# Side-chain replacements in a minibinder against a tyrosine phosphatase domain

## The target and its site

The target is a protein containing a tyrosine-specific protein phosphatase domain.

Target sequence: MSGYPPGPFEIQWALVDELAKSPRPGYPERQGIGTDEVDVWIEKIRGMGIKSIICFLSDDQLPFYSGLPSGLIQYYRDAGFDVAHIPEDDYKTPPLSEEGVRESVTSFERLQKPVLVHCSAGLARTGMAIDAILFS

The site consists mostly of loops. One stretch runs from P5 to F9, near the strand residue Q12. Others supply Y27, P28 and R30, then D90, Y91, P94 and P95, and finally A121. The helical residues L123, A124, G127, M128 and D131 complete the surface.

The binder is a helical miniprotein of 79 residues.

Starting sequence: SEEELKRKFARQFAEQLARLSAENAERFIKAYEDYKNGEEVDIIGKDIINSVLWRLGKEDAEEFLASEVERLKAELAAQ

The predicted pose of the binder on its target:
């Protein structure tokens, strides 16, 4: 199934050297994701110079990372990233709550740049956050 | 404006669909038809369709996707 997603699934800049977007590491896998998959993703974003991560994964999506010793958020922090974890359930309309949007903007303002934003697919929750950050 | 953002999204999405390989175009067509028929959609297709529904609103998104799927089918037939 690799190569299926259109370009919006690639790790990419929304604002060069400031703001990036991505699917979660290991997407679309939904169980047993561990260091092998996550480390590949981490090395890619290190190569882009990313310093901070905004993550929207909800309580029912974090368990996909059962292969990590202390879960994904702690794994990011242990790898040296500043992390804003703003849990938001998937498949909502709108994708982010008003508070989630506000937290996205304030987190971006506070965090060391460049900042990478991700949810599950990197499309809906991430896209709404990117819009709010760029057009606030 | 909101209308300008929707048009920009639709143009960019259509451009990305036009760049799909034949294999991936077929996968997307199947995902849309499964969605339309109320059947289980593969996770990647589901997430793509969900993002379009949110960006354009359900009615406009379904009209847009139907048009784009017909265009993809025509492009595949011309190959």
């Amino acid at each position: 199934m690799s190569g299926y997603p259109p370009g919006p699934f690639e790790i990419q800049w929304a604002l060069v050297d400031e703001l990036a977007k991505s699917p979660r590491p290991g997407y679309p896998e939904r169980q047993g994701i561990g260091t092998d998959e996550v480390d590949v993703w981490i090395e890619k974003i290190r190569g882009m110079g990313i310093k901070s991560i905004i993550c929207f994964l909800s309580d029912d999506q974090l368990p996909f990372y059962s292969g990590l010793p202390s879960g994904l958020i702690q794994y990011y922090r242990d790898a040296g990233f500043d992390v804003a974890h703003i849990p938001e359930d998937d498949y909502k309309t709108p994708p982010l709550s008003e508070e989630g949007v506000r937290e996205s903007v304030t987190s971006f303002e506070r965090l060391q740049k460049p900042v990478l934003v991700h949810c599950s697919a990197g499309l809906a929750r991430t896209g709404m956050a990117i819009d709010a950050i760029l057009f606030s | 404006s909101e209308e300008e953002l929707k048009r920009k999204f639709a143009r960019q999405f259509a451009e990305q669909l036009a760049r799909l390989s034949a294999e991936n175009a077929e996968r997307f067509i199947k995902a849309y038809e499964d969605y339309k028929n109320g059947e289980e959609v593969d996770i990647i297709g589901k997430d793509i369709i969900n993002s379009v529904l949110w960006r354009l609103g359900k009615e406009d998104a379904e009209e847009f996707l139907a048009s784009e799927v017909e265009r993809l089918k025509a492009e595949l037939a011309a190959q």

Every structure and binding outcome here is a computer prediction, not a measurement. Each step makes one replacement in the incumbent, the best design so far, and compares the variant with it.

## Step 1: I44→L

I44, in the binder's third helix, packs against the target's Y4, F9, Y27 and P28. Introduce I44→L and what you get is a large decline in predicted binding. The variant has no reliable placement on the target. Leucine is as large and as hydrophobic as isoleucine but branches one carbon farther out, so shape probably matters here.

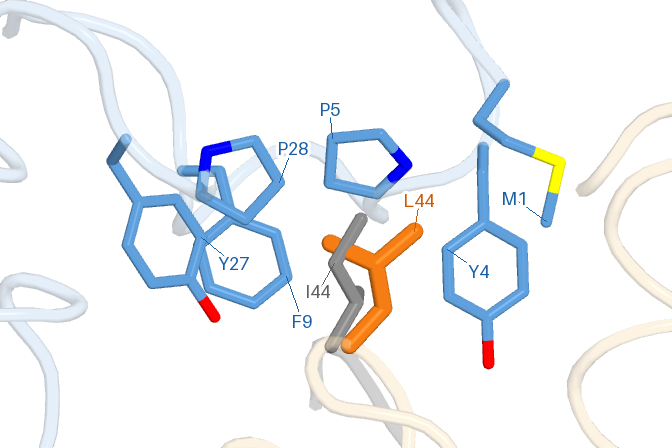
I44→L laid onto the earlier design's pose near Y4, F9, Y27 and P28, with the old side chain gray, the new one orange and target residues blue. Here and below, any dashes link polar atoms that lie close in one sampled model; only those that persist from model to model count as bonds in the text.

## Step 2: W54→M

Farther along the same helix, W54 rests on the target's P95, A124 and M128. It seems that W54→M, when placed in the incumbent, is unfavorable to predicted binding. The model cannot position this variant with confidence. A slim, flexible methionine may be unable to cover the surface that a broad indole spans.

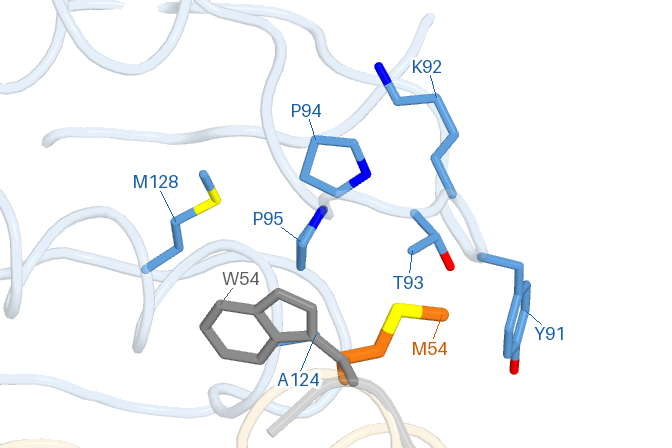
W54→M beside the target's P95, A124 and M128.

## Step 3: I44→N

Asparagine now takes the place of I44 among the target's Y4, F9, Y27 and P28. Applied to the incumbent, I44→N strongly disfavors binding in the prediction. No dependable complex emerges. An amide among these rings would probably give up hydrogen bonds to water without finding new partners.

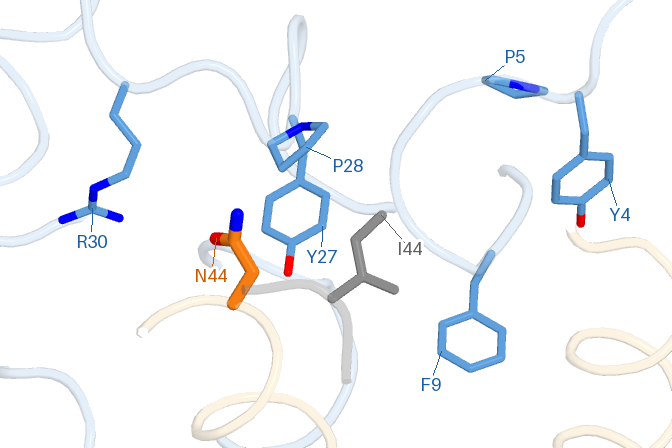
I44→N with the target's Y4, F9, Y27 and P28.

## Step 4: I44→T

Threonine shares the β-branch of I44, which contacts the target's aromatic rings and P28, but it is shorter and carries a hydroxyl. Introduced into this binder, I44→T is a major predicted setback for binding. The binding geometry is again uncertain. Branching alone appears insufficient, and the side chain probably has to be nonpolar too.

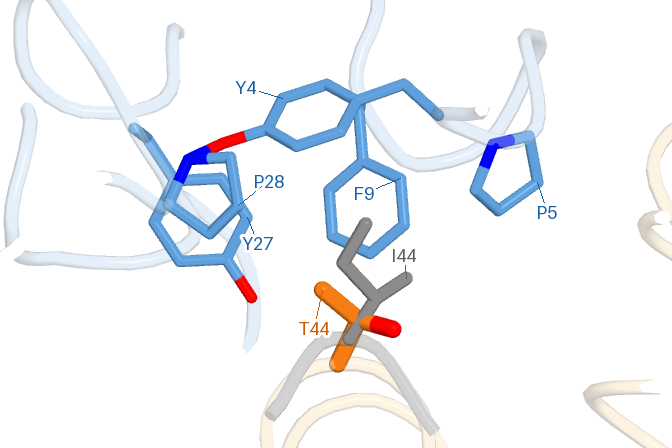
I44→T near the target's F9, Y27 and P28.

## Step 5: I44→F

Phenylalanine puts an aromatic ring where I44 meets the target's Y4, F9, Y27 and P28. The sequence containing I44→F is predicted to bind the target more loosely.

The binder shifts, and F44 touches only the target's F9. Binder residues F13 and L20 gain contact with P8, and Q16 with G7, while N24 loses its hydrogen bond to G3 and both N24 and R27 leave Y4. The ring seems too bulky to sit as isoleucine does. The starting design remains the incumbent.

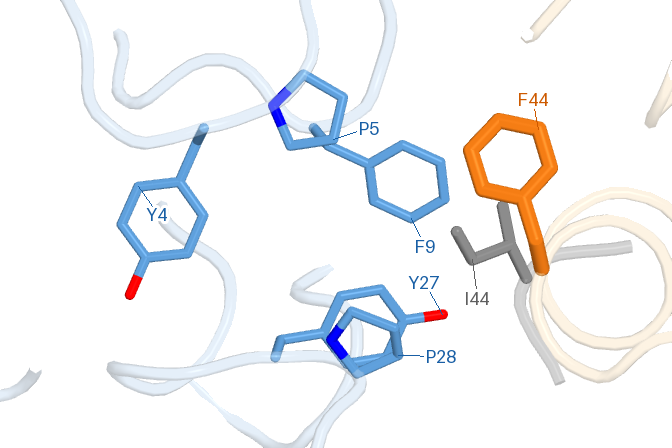
I44→F with the target's Y4, F9, Y27 and P28.

## Step 6: D47→F

D47, in the binder's third helix, hydrogen-bonds to the target's Y27 and Y91 and packs on A121, close to the like-charged D90. Introduce D47→F and the prediction is a steep decline in binding. No trustworthy pose results. Phenylalanine removes any repulsion from D90, but its bulk and inability to make those hydrogen bonds probably cost far more.

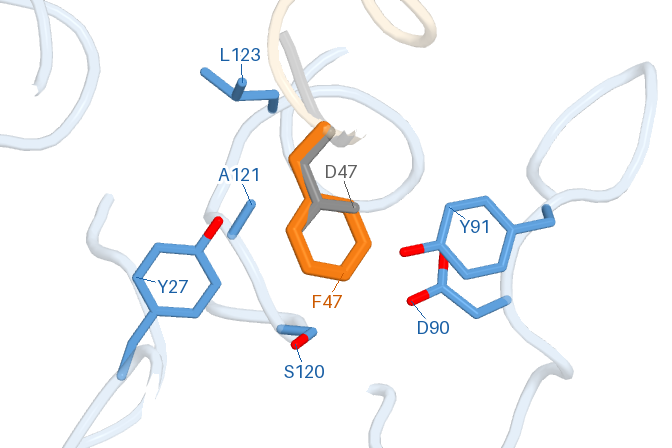
D47→F laid onto the earlier design's pose near the target's Y27, D90, Y91 and A121.

## Step 7: N50→D

One helical turn away, the binder's N50 lies against the target's Y91. It seems that N50→D is highly unfavorable to modelled binding. The variant finds no convincing position. Since the shape hardly changes, charge is the likely cause: a new carboxylate enters a region already holding the binder's D47 and the target's D90.

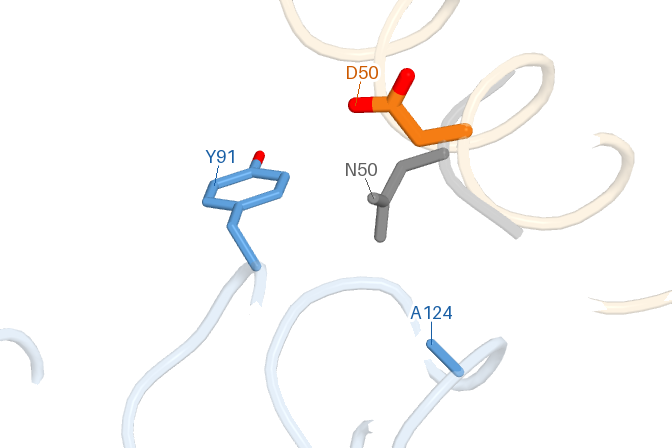
N50→D beside the target's Y91 and A124.

## Step 8: N24→V

N24, in the binder's second helix, packs on the target's G3 and Y4 and hydrogen-bonds to the G3 backbone. Applied to the incumbent, N24→V strongly favors predicted binding.

The pose shifts, and V24 settles on the target's P5. The binder's F13 reaches P8, and its R19 touches G7 and forms a salt bridge with E10, while its R27 and I44 lose Y4. Valine suits a nonpolar proline ring, although the benefit may come from the whole rearrangement. This variant becomes the incumbent.

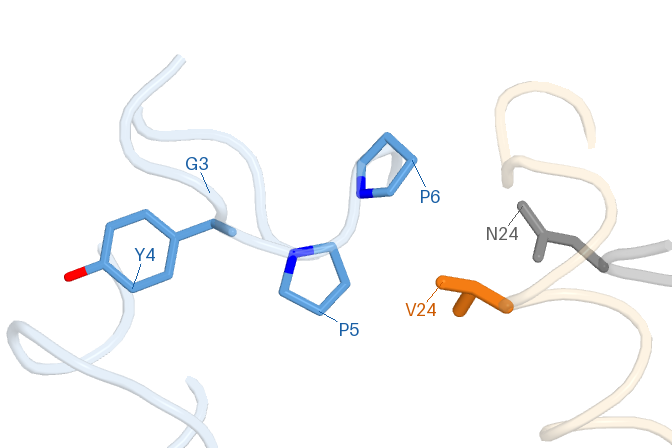
N24→V with the target's G3, Y4, P5 and P6.

## Step 9: Q16→D

Q16, in the binder's first helix, packs on the target's P8. Introduced into this binder, Q16→D is computed to be a neutral change for binding. D16 touches both G7 and P8, and the binder's I44 loses a contact with P5. A shorter, charged group apparently serves about as well as the amide. Q16 stays.

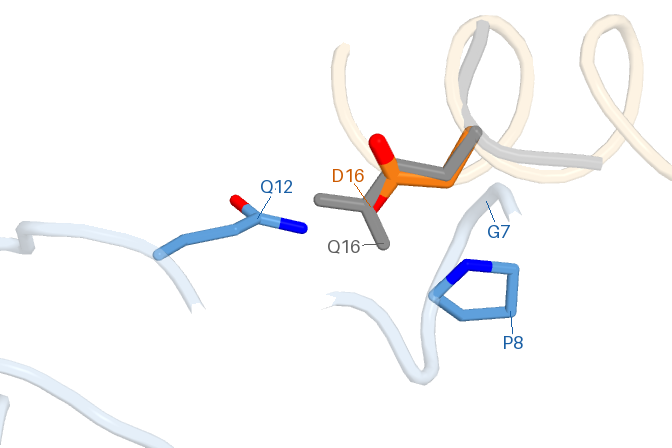
Q16→D near the target's G7, P8 and Q12.

## Step 10: R55→N

R55, in the binder's third helix, forms a salt bridge with the target's D131. The sequence containing R55→N is expected to bind much more loosely. Its placement on the target is unresolved. Asparagine has neither the charge nor the reach of arginine, which suggests that the ion pair helps anchor this end of the helix.

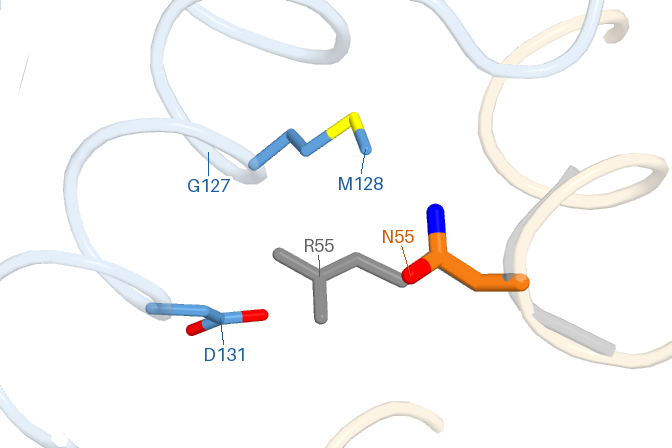
R55→N laid onto the earlier design's pose near the target's G127, M128 and D131.

## Step 11: D47→E

Glutamate keeps the charge of D47, the partner of the target's Y27 and Y91, and adds one methylene. Introduce D47→E and what you get is a sharp fall in predicted binding. The model offers no confident arrangement. Taken with step 6, this suggests that the tyrosines need an acceptor at just the right distance, with little room for a larger residue.

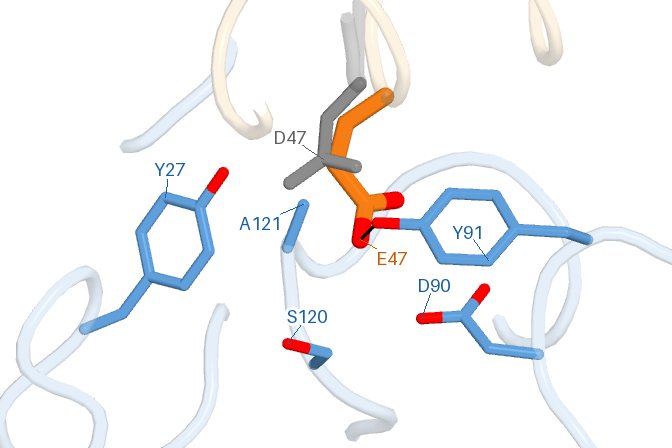
D47→E among the target's Y27, D90, Y91 and A121.

## Step 12: R19→H

Since step 8, R19 in the binder's first helix has touched the target's G7 and paired with E10. It seems that R19→H, when placed in the incumbent, is favorable to predicted binding.

H19 gives up the salt bridge and packs on the target's Y4 and P5. The binder's F13 gains L123, while I44 loses P5. Packing against these rings may be worth more than an ion pair that competes with water. H19 joins V24 in the incumbent.

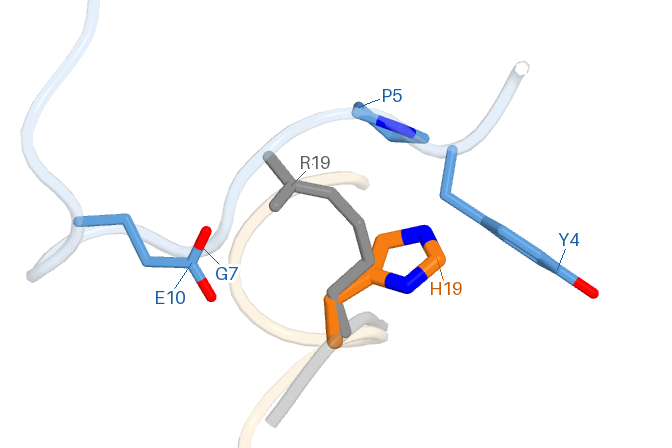
R19→H with the target's Y4, P5, G7 and E10.

## Step 13: K46→R

K46, in the binder's third helix, leans on the target's Y91. Applied to the incumbent, K46→R is binding-neutral in the model. R46 keeps that packing and adds a hydrogen bond to Y91, but it also approaches the target's positive R30. The two effects may cancel, and K46 stays.

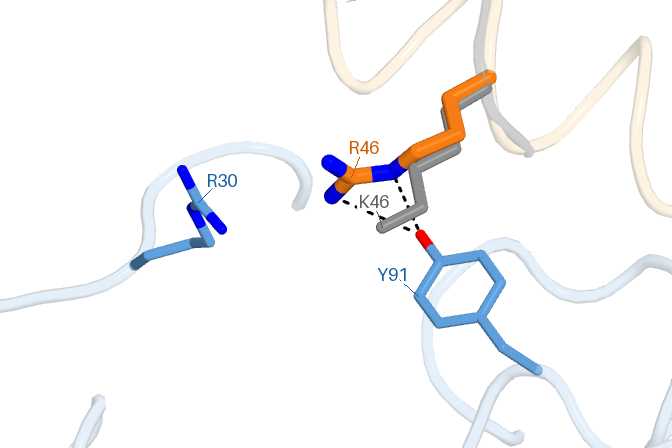
K46→R beside the target's R30 and Y91.

## Step 14: L20→H

L20, in the loop after the binder's first helix, packs on the target's P8 and F9. Introduced into this binder, L20→H is a severe setback for predicted binding. H20 only grazes P8, and the binder's F13 loses both P8 and L123. The flat, polar imidazole probably cannot fill the space as leucine does, and the neighboring packing suffers with it.

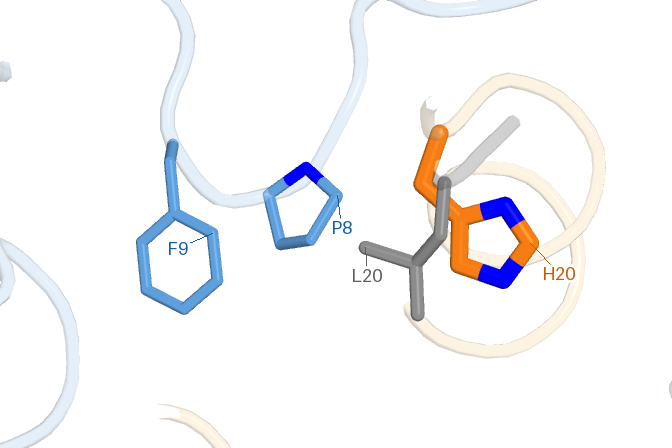
L20→H near the target's P8 and F9.

## Step 15: Q16→I

In the incumbent, Q16 contacts the target's G7 and P8. The sequence containing Q16→I is predicted to bind far more loosely.

I16 keeps both contacts, but the binder's F13 loses P8 and L123, and R55 loses a hydrogen bond to the target's G127 backbone. The local contacts do not explain the size of the drop. Since aspartate is tolerated in step 9, the bulky β-branch may be disturbing how the helix sits.

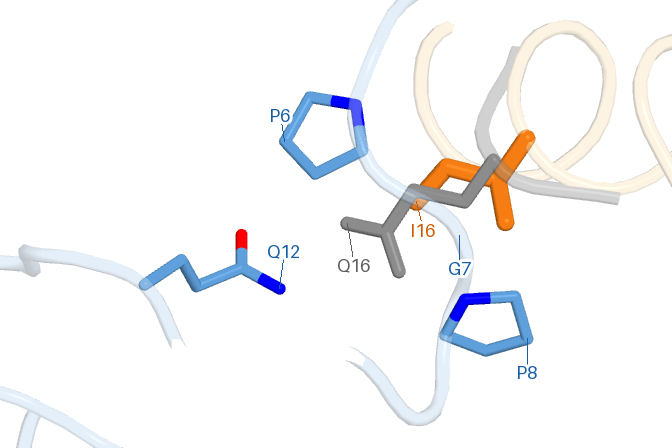
Q16→I with the target's P6, G7, P8 and Q12.

## Step 16: S51→Y

S51, in the binder's third helix, touches the target's L123. Introduce S51→Y and what you get is an improvement in predicted binding.

Y51 covers both L123 and A124, although the binder's F13 loses L123 and R55 loses its hydrogen bond to G127. The likely benefit is fuller nonpolar contact with a patch that serine leaves partly uncovered. Y51 is carried forward with H19 and V24.

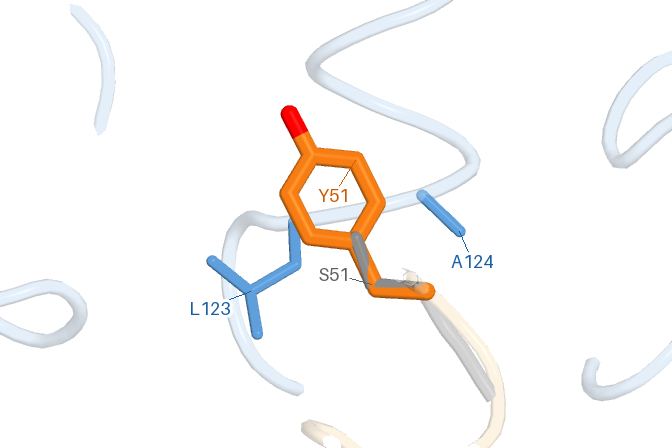
S51→Y against the target's L123 and A124.

## Step 17: K46→R

With Y51 in place, the binder's K46 still rests on the target's Y91. It seems that K46→R in this background is inconsequential for modelled binding. As before, R46 hydrogen-bonds to Y91 while nearing R30, so the same trade probably applies. Lysine is retained.

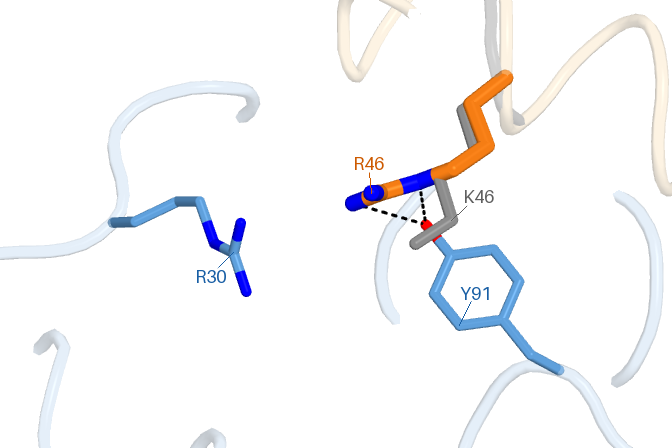
K46→R with the target's R30 and Y91.

## Step 18: I44→V

I44 now packs on the target's F9, Y27 and P28. Applied to the incumbent, I44→V is predicted to be binding-neutral, and I44 stays.

V44 keeps all three contacts, though the binder's I43 loses Y27. Of the substitutes tried here, only valine is both nonpolar and β-branched, which plausibly explains the tolerance. The others were tried in the starting design, however, so the comparison is imperfect.

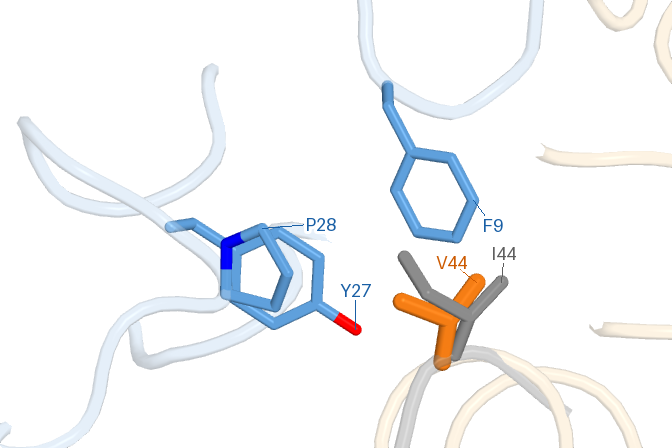
I44→V beside the target's F9, Y27 and P28.

## Step 19: Y51→V

The binder's Y51 lies across the target's L123 and A124. Introduced into this binder, Y51→V is a neutral change for predicted binding. V51 touches both residues, while the binder's F13 regains L123 and W54 regains A124. An aromatic ring therefore seems unnecessary, perhaps because neighbors share the coverage. The incumbent keeps Y51.

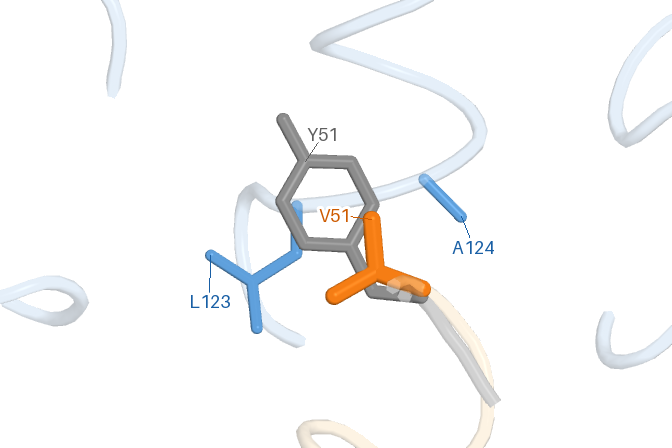
Y51→V against the target's L123 and A124.

## The final design

The best design carries N24→V, R19→H and S51→Y. It is predicted to bind far better than the starting design, and its interface is modelled with confidence.

Final sequence: SEEELKRKFARQFAEQLAHLSAEVAERFIKAYEDYKNGEEVDIIGKDIINYVLWRLGKEDAEEFLASEVERLKAELAAQ

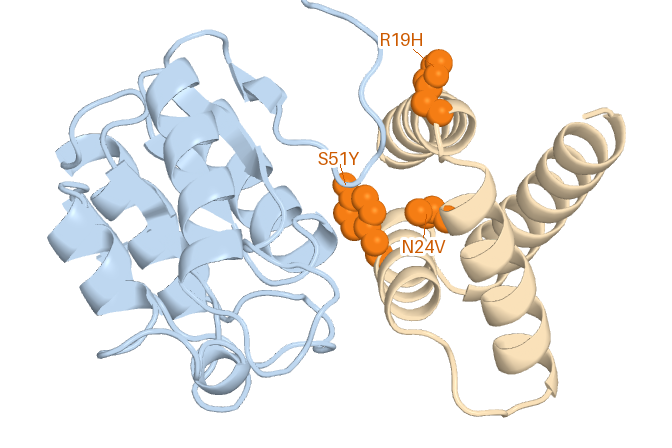
The whole final complex, with the target pale blue, the binder pale orange and the side chains that differ from the start as orange spheres.

## What this target wants from a binder

The predictions favor a third helix with closely matched side chains. Binder position 44 wants a nonpolar, β-branched residue against the target's F9, Y27 and P28, with I43 and I48 packing alongside. Position 47 wants aspartate to bridge the target's Y27 and Y91, while N50 and either lysine or arginine at 46 flank Y91. Tyrosine or valine at 51 covers the target's L123 and A124, W54 spans P95 and M128, and R55 pairs with D131.

At the target's proline-rich loop, the predictions favor packing: the binder's L20 on P8 and F9, F13 on P8, H19 on P5, and glutamine or aspartate at 16. Valine at 24 brings the largest predicted gain, yet it makes no direct contact in the final model, so its role may lie in how the binder settles.

The predictions disfavor leucine, phenylalanine or the polar asparagine and threonine at binder position 44, as well as larger residues at 47, an acid at 50, isoleucine at 16 and histidine at 20. They also disfavor trading W54 or R55 for a smaller side chain. Even a conservative replacement can be costly in these models when it alters branching, length or charge at a closely fitted position.